The target was a DUF3718 domain-containing protein from Shewanella.

Target sequence: MKKVMTLTVLIFTSLAFNATAAMDPNIEQTLIKVCKTAMSDNIYKFNKTMMENKINKRRIFPRLVCNGESFHEFAISNGANRIAKKIAPFVKGETSITDLVMNNTSPKVLPVTF

Starting minibinder sequence: SEEDMIDFVKFVLKMAKKDPEAFLEKIDDEEDKKLVLEFVEKIDDPEFEKHKDLFKEFAKILEKLLN

A model of the two together, with the target as the first chain:
């Protein structure tokens, strides 16, 4: 019998606060790969990643958030200007996030950090 | 980089080799179709990798398709 029940309860209480927002790990890893393609202006790695992972650009590009930035903003911040131009047609206007919030009972934002 | 371009071209050629008709259907330019068919036929030739100019030509076709 173990005498660690009191300490375990306190630790588990803290861990329970962290369990609320888990994304499917397979989807999360794929979206991290997608984000990472915008860290350099390498259109060949970008296109290969989109094709290899069968990325639906219309569903993913408007909703993907990389380290707190939208996918389009993330590409610009990293100097990936050619990739930012490829993302832009799929994100409609500069206020897309605002429109989602205004219409919103369930915004489908896909945040990843890495 | 040139290595990343070559890697991408090889990836696309493997896909095109599996279903050439489906890939060619996406290409509007008949001269581009002919070049793609030559590349698919030659991808298994070890000497083909030495022809970097041909990889650059194929990459231009792919950029048209992916834009």
């Amino acid at each position: 019998m173990k005498k660690v029940m009191t300490l375990t309860v306190l630790i588990f209480t803290s861990l329970a606060f962290n369990a609320t927002a888990a994304m499917d790990p397979n989807i999360e890893q794929t979206l991290i790969k997608v984000c990472k393609t915008a860290m350099s202006d390498n259109i060949y790695k970008f296109n290969k990643t989109m094709m290899e992972n069968k990325i639906n650009k219309r569903r993913i590009f408007p909703r993907l958030v990389c380290n707190g930035e939208s996918f389009h903003e993330f590409a610009i911040s990293n100097g990936a200007n050619r990739i930012a131009k490829k993302i832009a047609p799929f994100v409609k206007g500069e206020t897309s996030i605002t429109d989602l919030v205004m219409n919103n009972t369930s915004p489908k934002v896909l945040p990843v950090t890495f | 980089s040139e290595e990343d371009m070559i890697d991408f071209v090889k990836f696309v050629l493997k896909m095109a080799k599996k279903d050439p008709e489906a890939f060619l259907e996406k290409i509007d330019d008949e001269e581009d179709k002919k070049l793609v068919l030559e590349f698919v036929e030659k991808i298994d030739d070890p000497e083909f990798e030495k022809h970097k100019d041909l990889f650059k030509e194929f990459a231009k076709i792919l950029e048209k398709l992916l834009n």

Every structure and binding outcome described here was computed rather than measured.

The first candidate, E2D with I43V, is written here as E2->D and I43->V, and these binder mutations seemed to enhance predicted affinity. Neither position, in helices 1 and 3 respectively, touched the target steadily before or after, so the contacts did not explain the gain. This became the baseline.

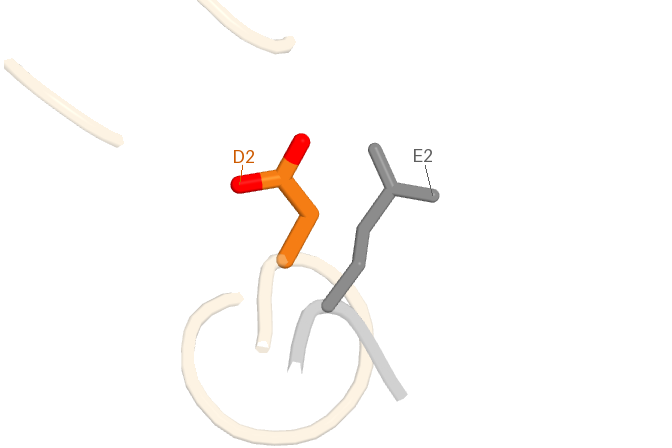
E2->D, with the old side chain gray and the new one orange; target residues, blue in close-ups, are too distant to appear here. In every panel, a dashed line is a polar contact in that particular model; the description keeps to bonds found in a majority of the models.

The affinity of the F11->V and L66->F candidate probably sank far below the baseline, according to the prediction. F11, on helix 1, had rested against the target's K48, M51 and E52. L66, on helix 4, had met the target's N47 and made a backbone hydrogen bond to its K57. The variant could not be placed reliably. Valine may be too short to replace the ring, though either mutation could have been responsible.

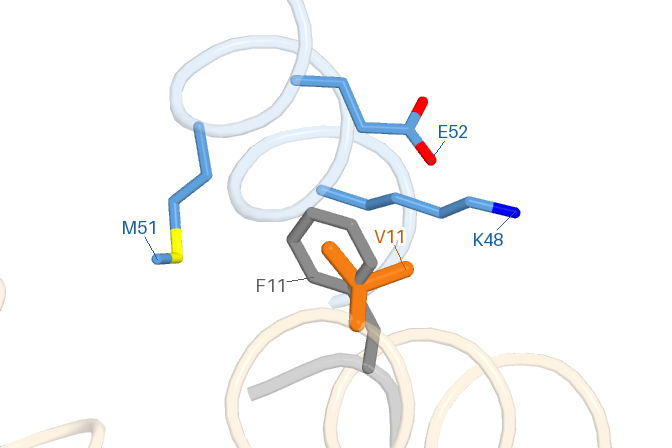
F11->V beside the target's K48, M51 and E52.

With D4->E and V12->L, the modelled complex bound far less tightly than the baseline. D4 had hydrogen-bonded to the target's N42 and leaned on its K45, while V12 had touched the target's M51. No dependable binding mode remained. Both mutations preserve chemistry while adding a carbon, suggesting limited room at one or both sites.

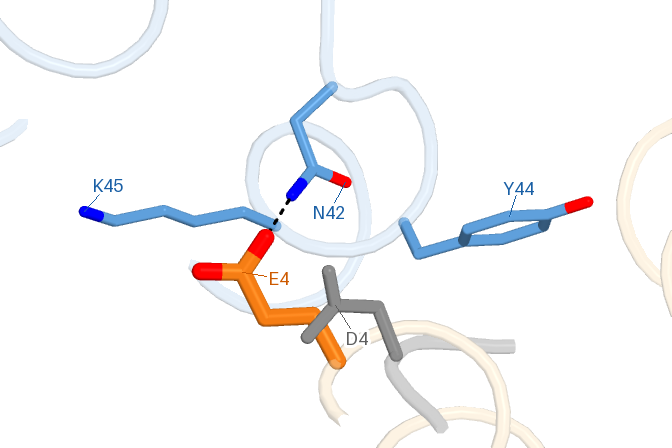
D4->E near the target's N42, Y44 and K45.

For D4->T and L66->E, the predicted binding verdict was unfavorable, and the binder's placement became uncertain. Threonine may not reproduce aspartate's hydrogen bond to the target's N42, and glutamate put a charge where leucine had lain against the target's N47.

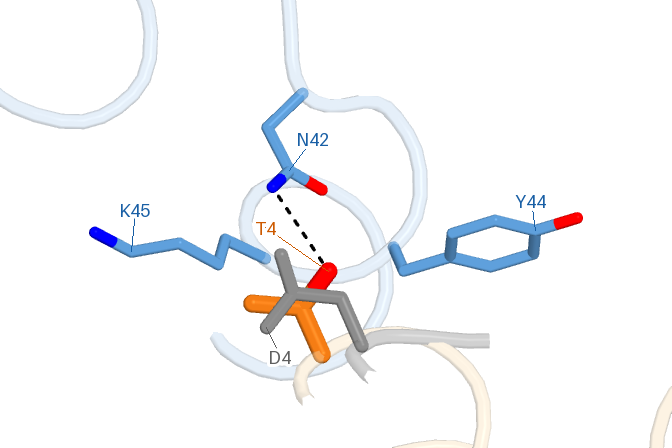
D4->T near the target's N42, Y44 and K45.

F11->Y with L66->F seemed to diminish predicted affinity. Y11 kept the contacts with the target's K48, M51 and E52. F66, however, touched the target's M51 and gave up both its N47 and the backbone hydrogen bond to its K57. That shift pointed toward position 66, without ruling out a cost from tyrosine's hydroxyl.

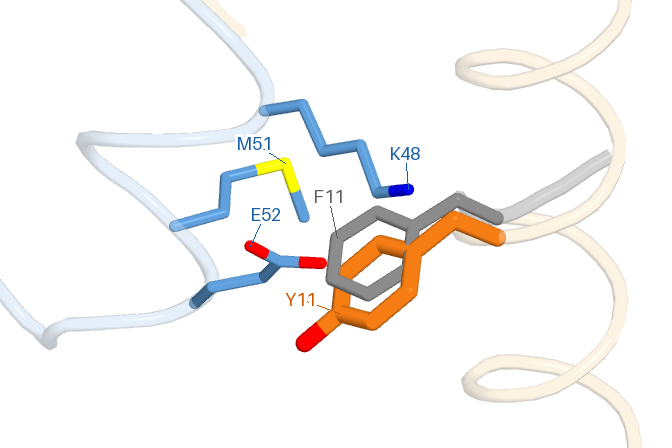
F11->Y beside the target's K48, M51 and E52.

The computed affinity of the M15->K and N67->D candidate probably stayed level with the baseline. K15 still lay against the target's M51. At the binder's tail, N67 had only grazed the target's K86, whereas D67 formed a salt bridge with it. Exposed charge pairs often gain little over being solvated, which may have applied here. Neither mutation was kept.

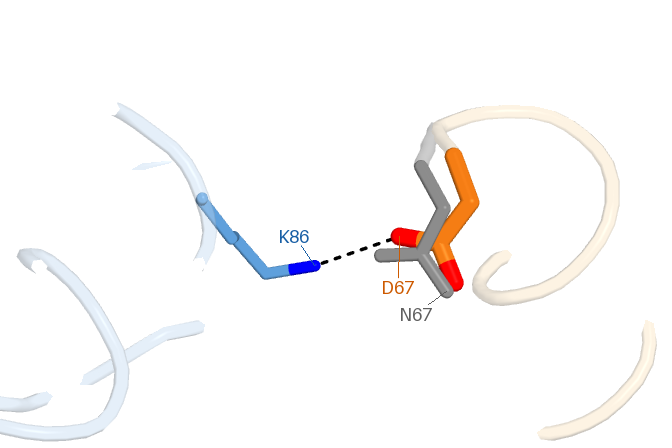
N67->D with the target's K86.

The candidate carrying E63->A and L66->V was predicted to bind less tightly than the baseline, and it found no clear position on the target. E63 had only brushed the target's I43 and Y44. Shortening L66 may have weakened its fit against the target's N47, and valine also suits a helix less well than leucine.

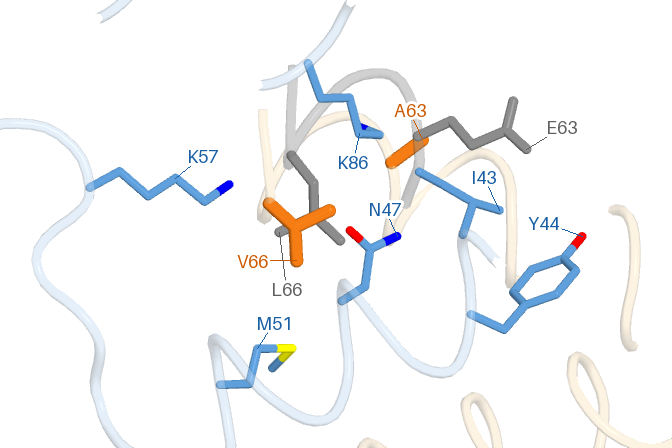
L66->V and E63->A among the target's I43, Y44, N47, M51, K57 and K86.

Looking at E63->Q and L66->A, the computed verdict was strongly unfavorable, with no trustworthy complex to inspect. Alanine leaves even less side chain than valine to meet the target's N47, which would fit the larger loss. Both candidates also removed E63's charge, however.

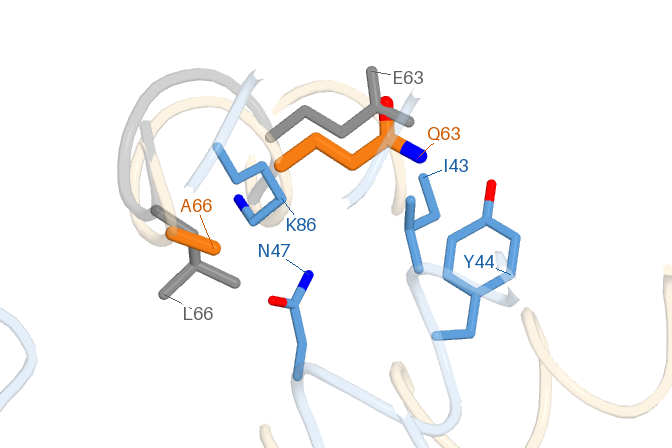
L66->A and E63->Q laid onto the baseline's pose, near the target's I43, Y44, N47 and K86.

D7->E with F8->W appeared to lower predicted affinity. D7 had formed a salt bridge with the target's K48, and F8 had nestled among the target's Y44, N47, K48 and M51. The variant's docking was unresolved. Tryptophan may have been too bulky, or the longer glutamate may have misplaced the charge.

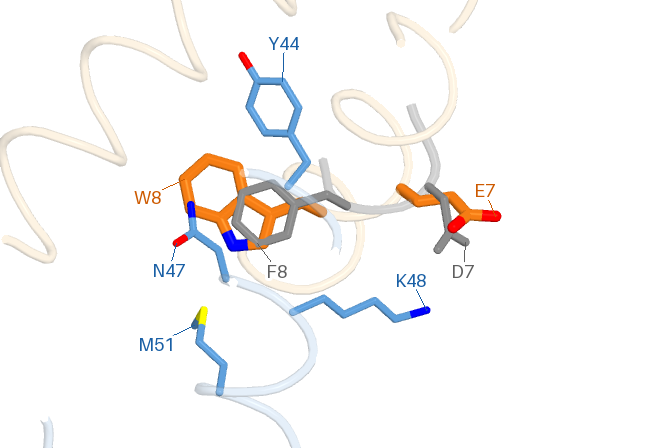
F8->W and D7->E beside the target's Y44, N47, K48 and M51.

With D4->E, F8->N and V12->L, modelled affinity probably fell far below the baseline, and no convincing arrangement emerged. Polar asparagine seemed a poor substitute for a ring lying against the target's Y44 and M51. Yet the other two mutations had already fared very badly together, so its own cost was unknown.

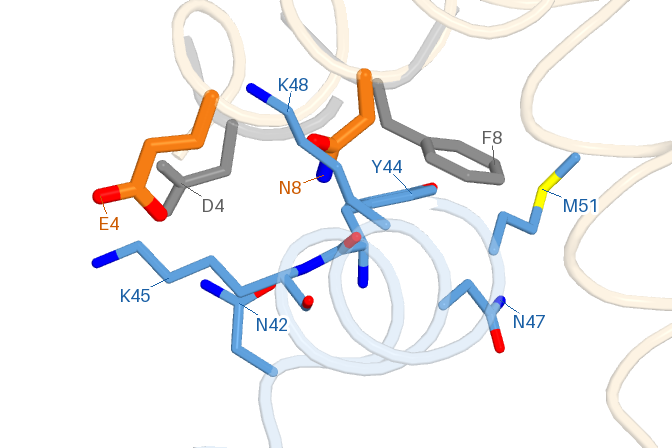
F8->N and D4->E laid onto the baseline's pose, with the target's N42, Y44, K45, N47, K48 and M51.

The complex with the F8->L and L54->D candidate was predicted to hold less tightly than the baseline, and its geometry was uncertain. Leucine offered less surface than F8 to the target's Y44 and M51. L54 had made no lasting target contact, but aspartate there could have destabilized helix 4. The two effects could not be separated.

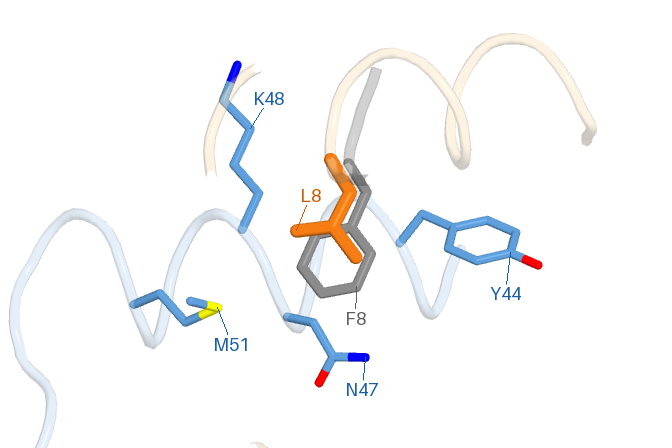
F8->L beside the target's Y44, N47, K48 and M51.

For L66->Y and N67->W, the predicted verdict was strongly favorable. Y66 retained the contact with the target's N47 and the backbone hydrogen bond to its K57, while also pressing against its M50, M51 and K57. Where N67 had skimmed the target's K86, W67 settled among the target's I43, F46, N47, K57, F61, K86 and F90, and hydrogen-bonded to that N47.

Tryptophan's broad ring plausibly suited these aromatic side chains and lysine stems, although the gain belonged to both mutations together. Despite M15 losing touch with the target's M51, this became the baseline.

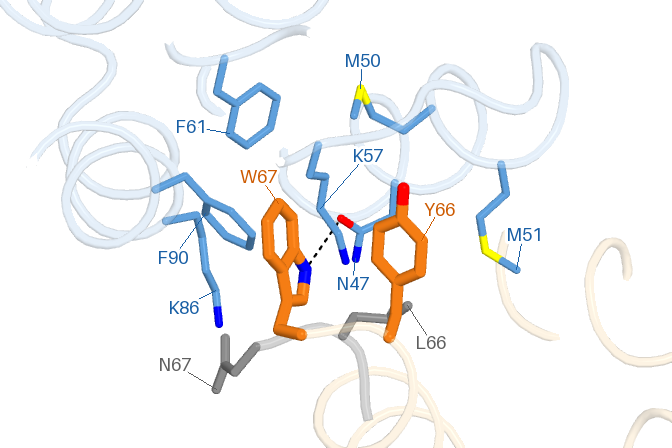
N67->W and L66->Y among the target's N47, M50, M51, K57, F61, K86 and F90.

F8->L, E31->D and F39->L together seemed to enhance predicted affinity, and all were carried forward. L8 met the target's Y44, N47, K48 and M51, just as F8 had. Positions 31 and 39, in helix 3, had no steady target contact either way. Meanwhile, D7 lost its salt bridge to the target's K48, and V12 lost the target's M51, so the contacts offered no clear reason for the gain. Leucine's earlier setback at position 8 may have reflected L54->D or the absence of the aromatic tail.

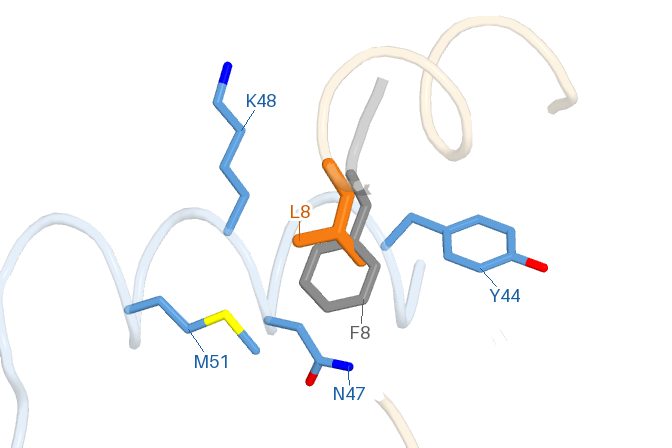
F8->L with the target's Y44, N47, K48 and M51.

The expected affinity of the D4->L and F11->M candidate probably dropped far below this new baseline, and the binder had no reliable placement. Leucine's side chain cannot make D4's hydrogen bond to the target's N42. Flexible methionine may also cover the target's K48, M51 and E52 less well than a flat ring.

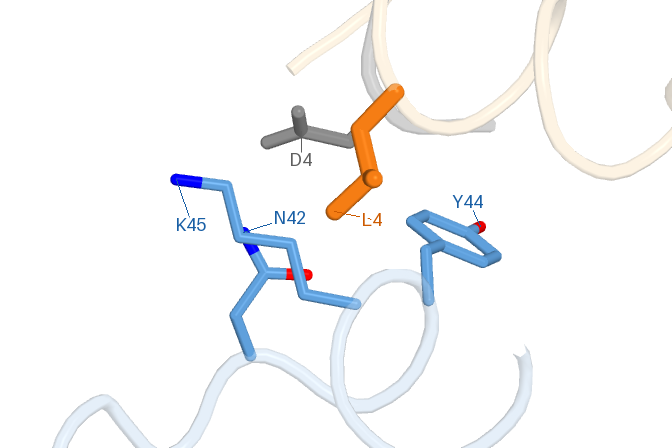
D4->L laid onto the baseline's pose, near the target's N42, Y44 and K45.

With S1->M and W67->E, the modelled complex bound far less tightly than the baseline and lacked a well-defined structure. S1 had only glanced off the target's N42 and Y44. The likelier cause was trading tryptophan for a charged side chain beside the target's F46, F61 and F90.

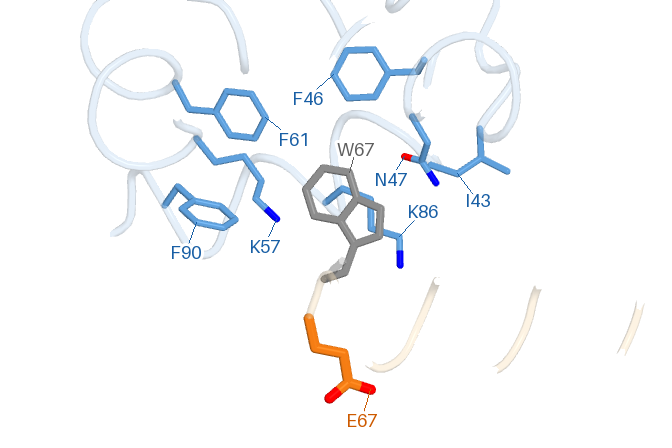
W67->E laid onto the baseline's pose, among the target's I43, F46, N47, K57, F61, K86 and F90.

Looking at M5->R and Y66->Q, the predicted verdict was strongly unfavorable. M5 had rested on the target's Y44, and Y66 on the target's M50, M51 and K57. The new contacts could not be established, but both replacements were more polar and may have sacrificed hydrophobic packing.

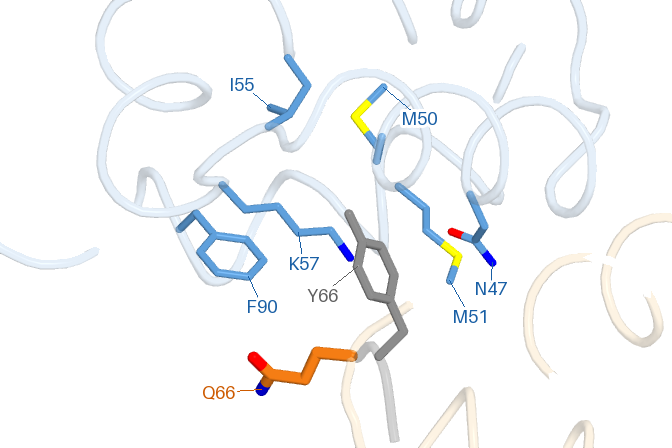
Y66->Q near the target's N47, M50, M51, I55, K57 and F90.

E3->A with E38->G seemed to leave predicted affinity intact. Neither position engaged the target consistently, before or after. The binder's L62 gained a contact with the target's M51 to no evident benefit, and the baseline stayed unchanged.

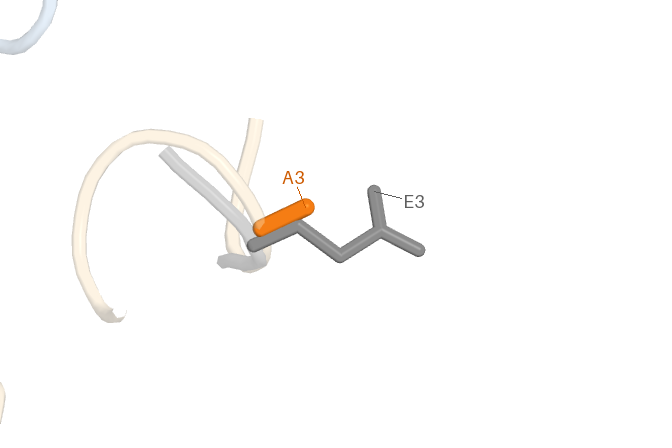
E3->A, with no target residue close enough to draw.

The best design therefore carried E2->D, F8->L, E31->D, F39->L, I43->V, L66->Y and N67->W. It was predicted to bind far better than the start, through a confidently modelled interface.

Final sequence: SDEDMIDLVKFVLKMAKKDPEAFLEKIDDEDDKKLVLELVEKVDDPEFEKHKDLFKEFAKILEKLYW

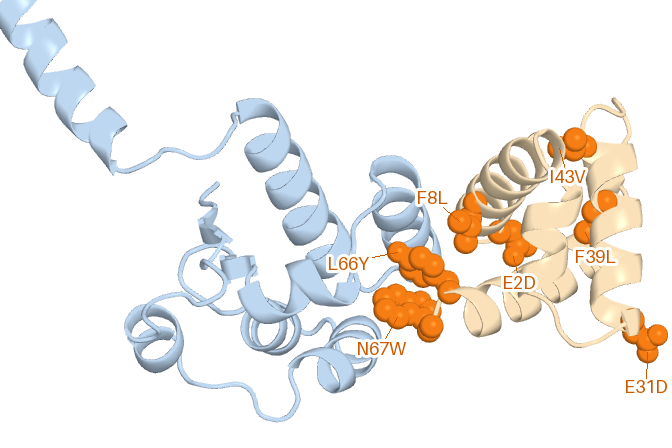
The final complex, with the target pale blue, the binder pale orange and side chains that differ from the start as orange spheres.

The predictions favored a binder ending in an aromatic pair: Y66 against the target's M50, M51 and K57, and W67 against its F46, F61 and F90, with a hydrogen bond to its N47. Nearby, the binder's acidic E63 bonded to the target's N47 and K86. On helix 1, they favored a short hydrogen-bonding aspartate at 4 for the target's N42, methionine at 5 for its Y44, a hydrophobic leucine or phenylalanine at 8, and phenylalanine at 11 across its K48, M51 and E52.

Because mutations came in groups, the warnings are tentative. The predictions went against replacing D4 or F11, enlarging V12, or putting arginine at 5, tryptophan or asparagine at 8, or aspartate at 54. At the tail, they disfavored glutamate in place of W67, and alanine, valine, glutamate, glutamine or even phenylalanine at 66.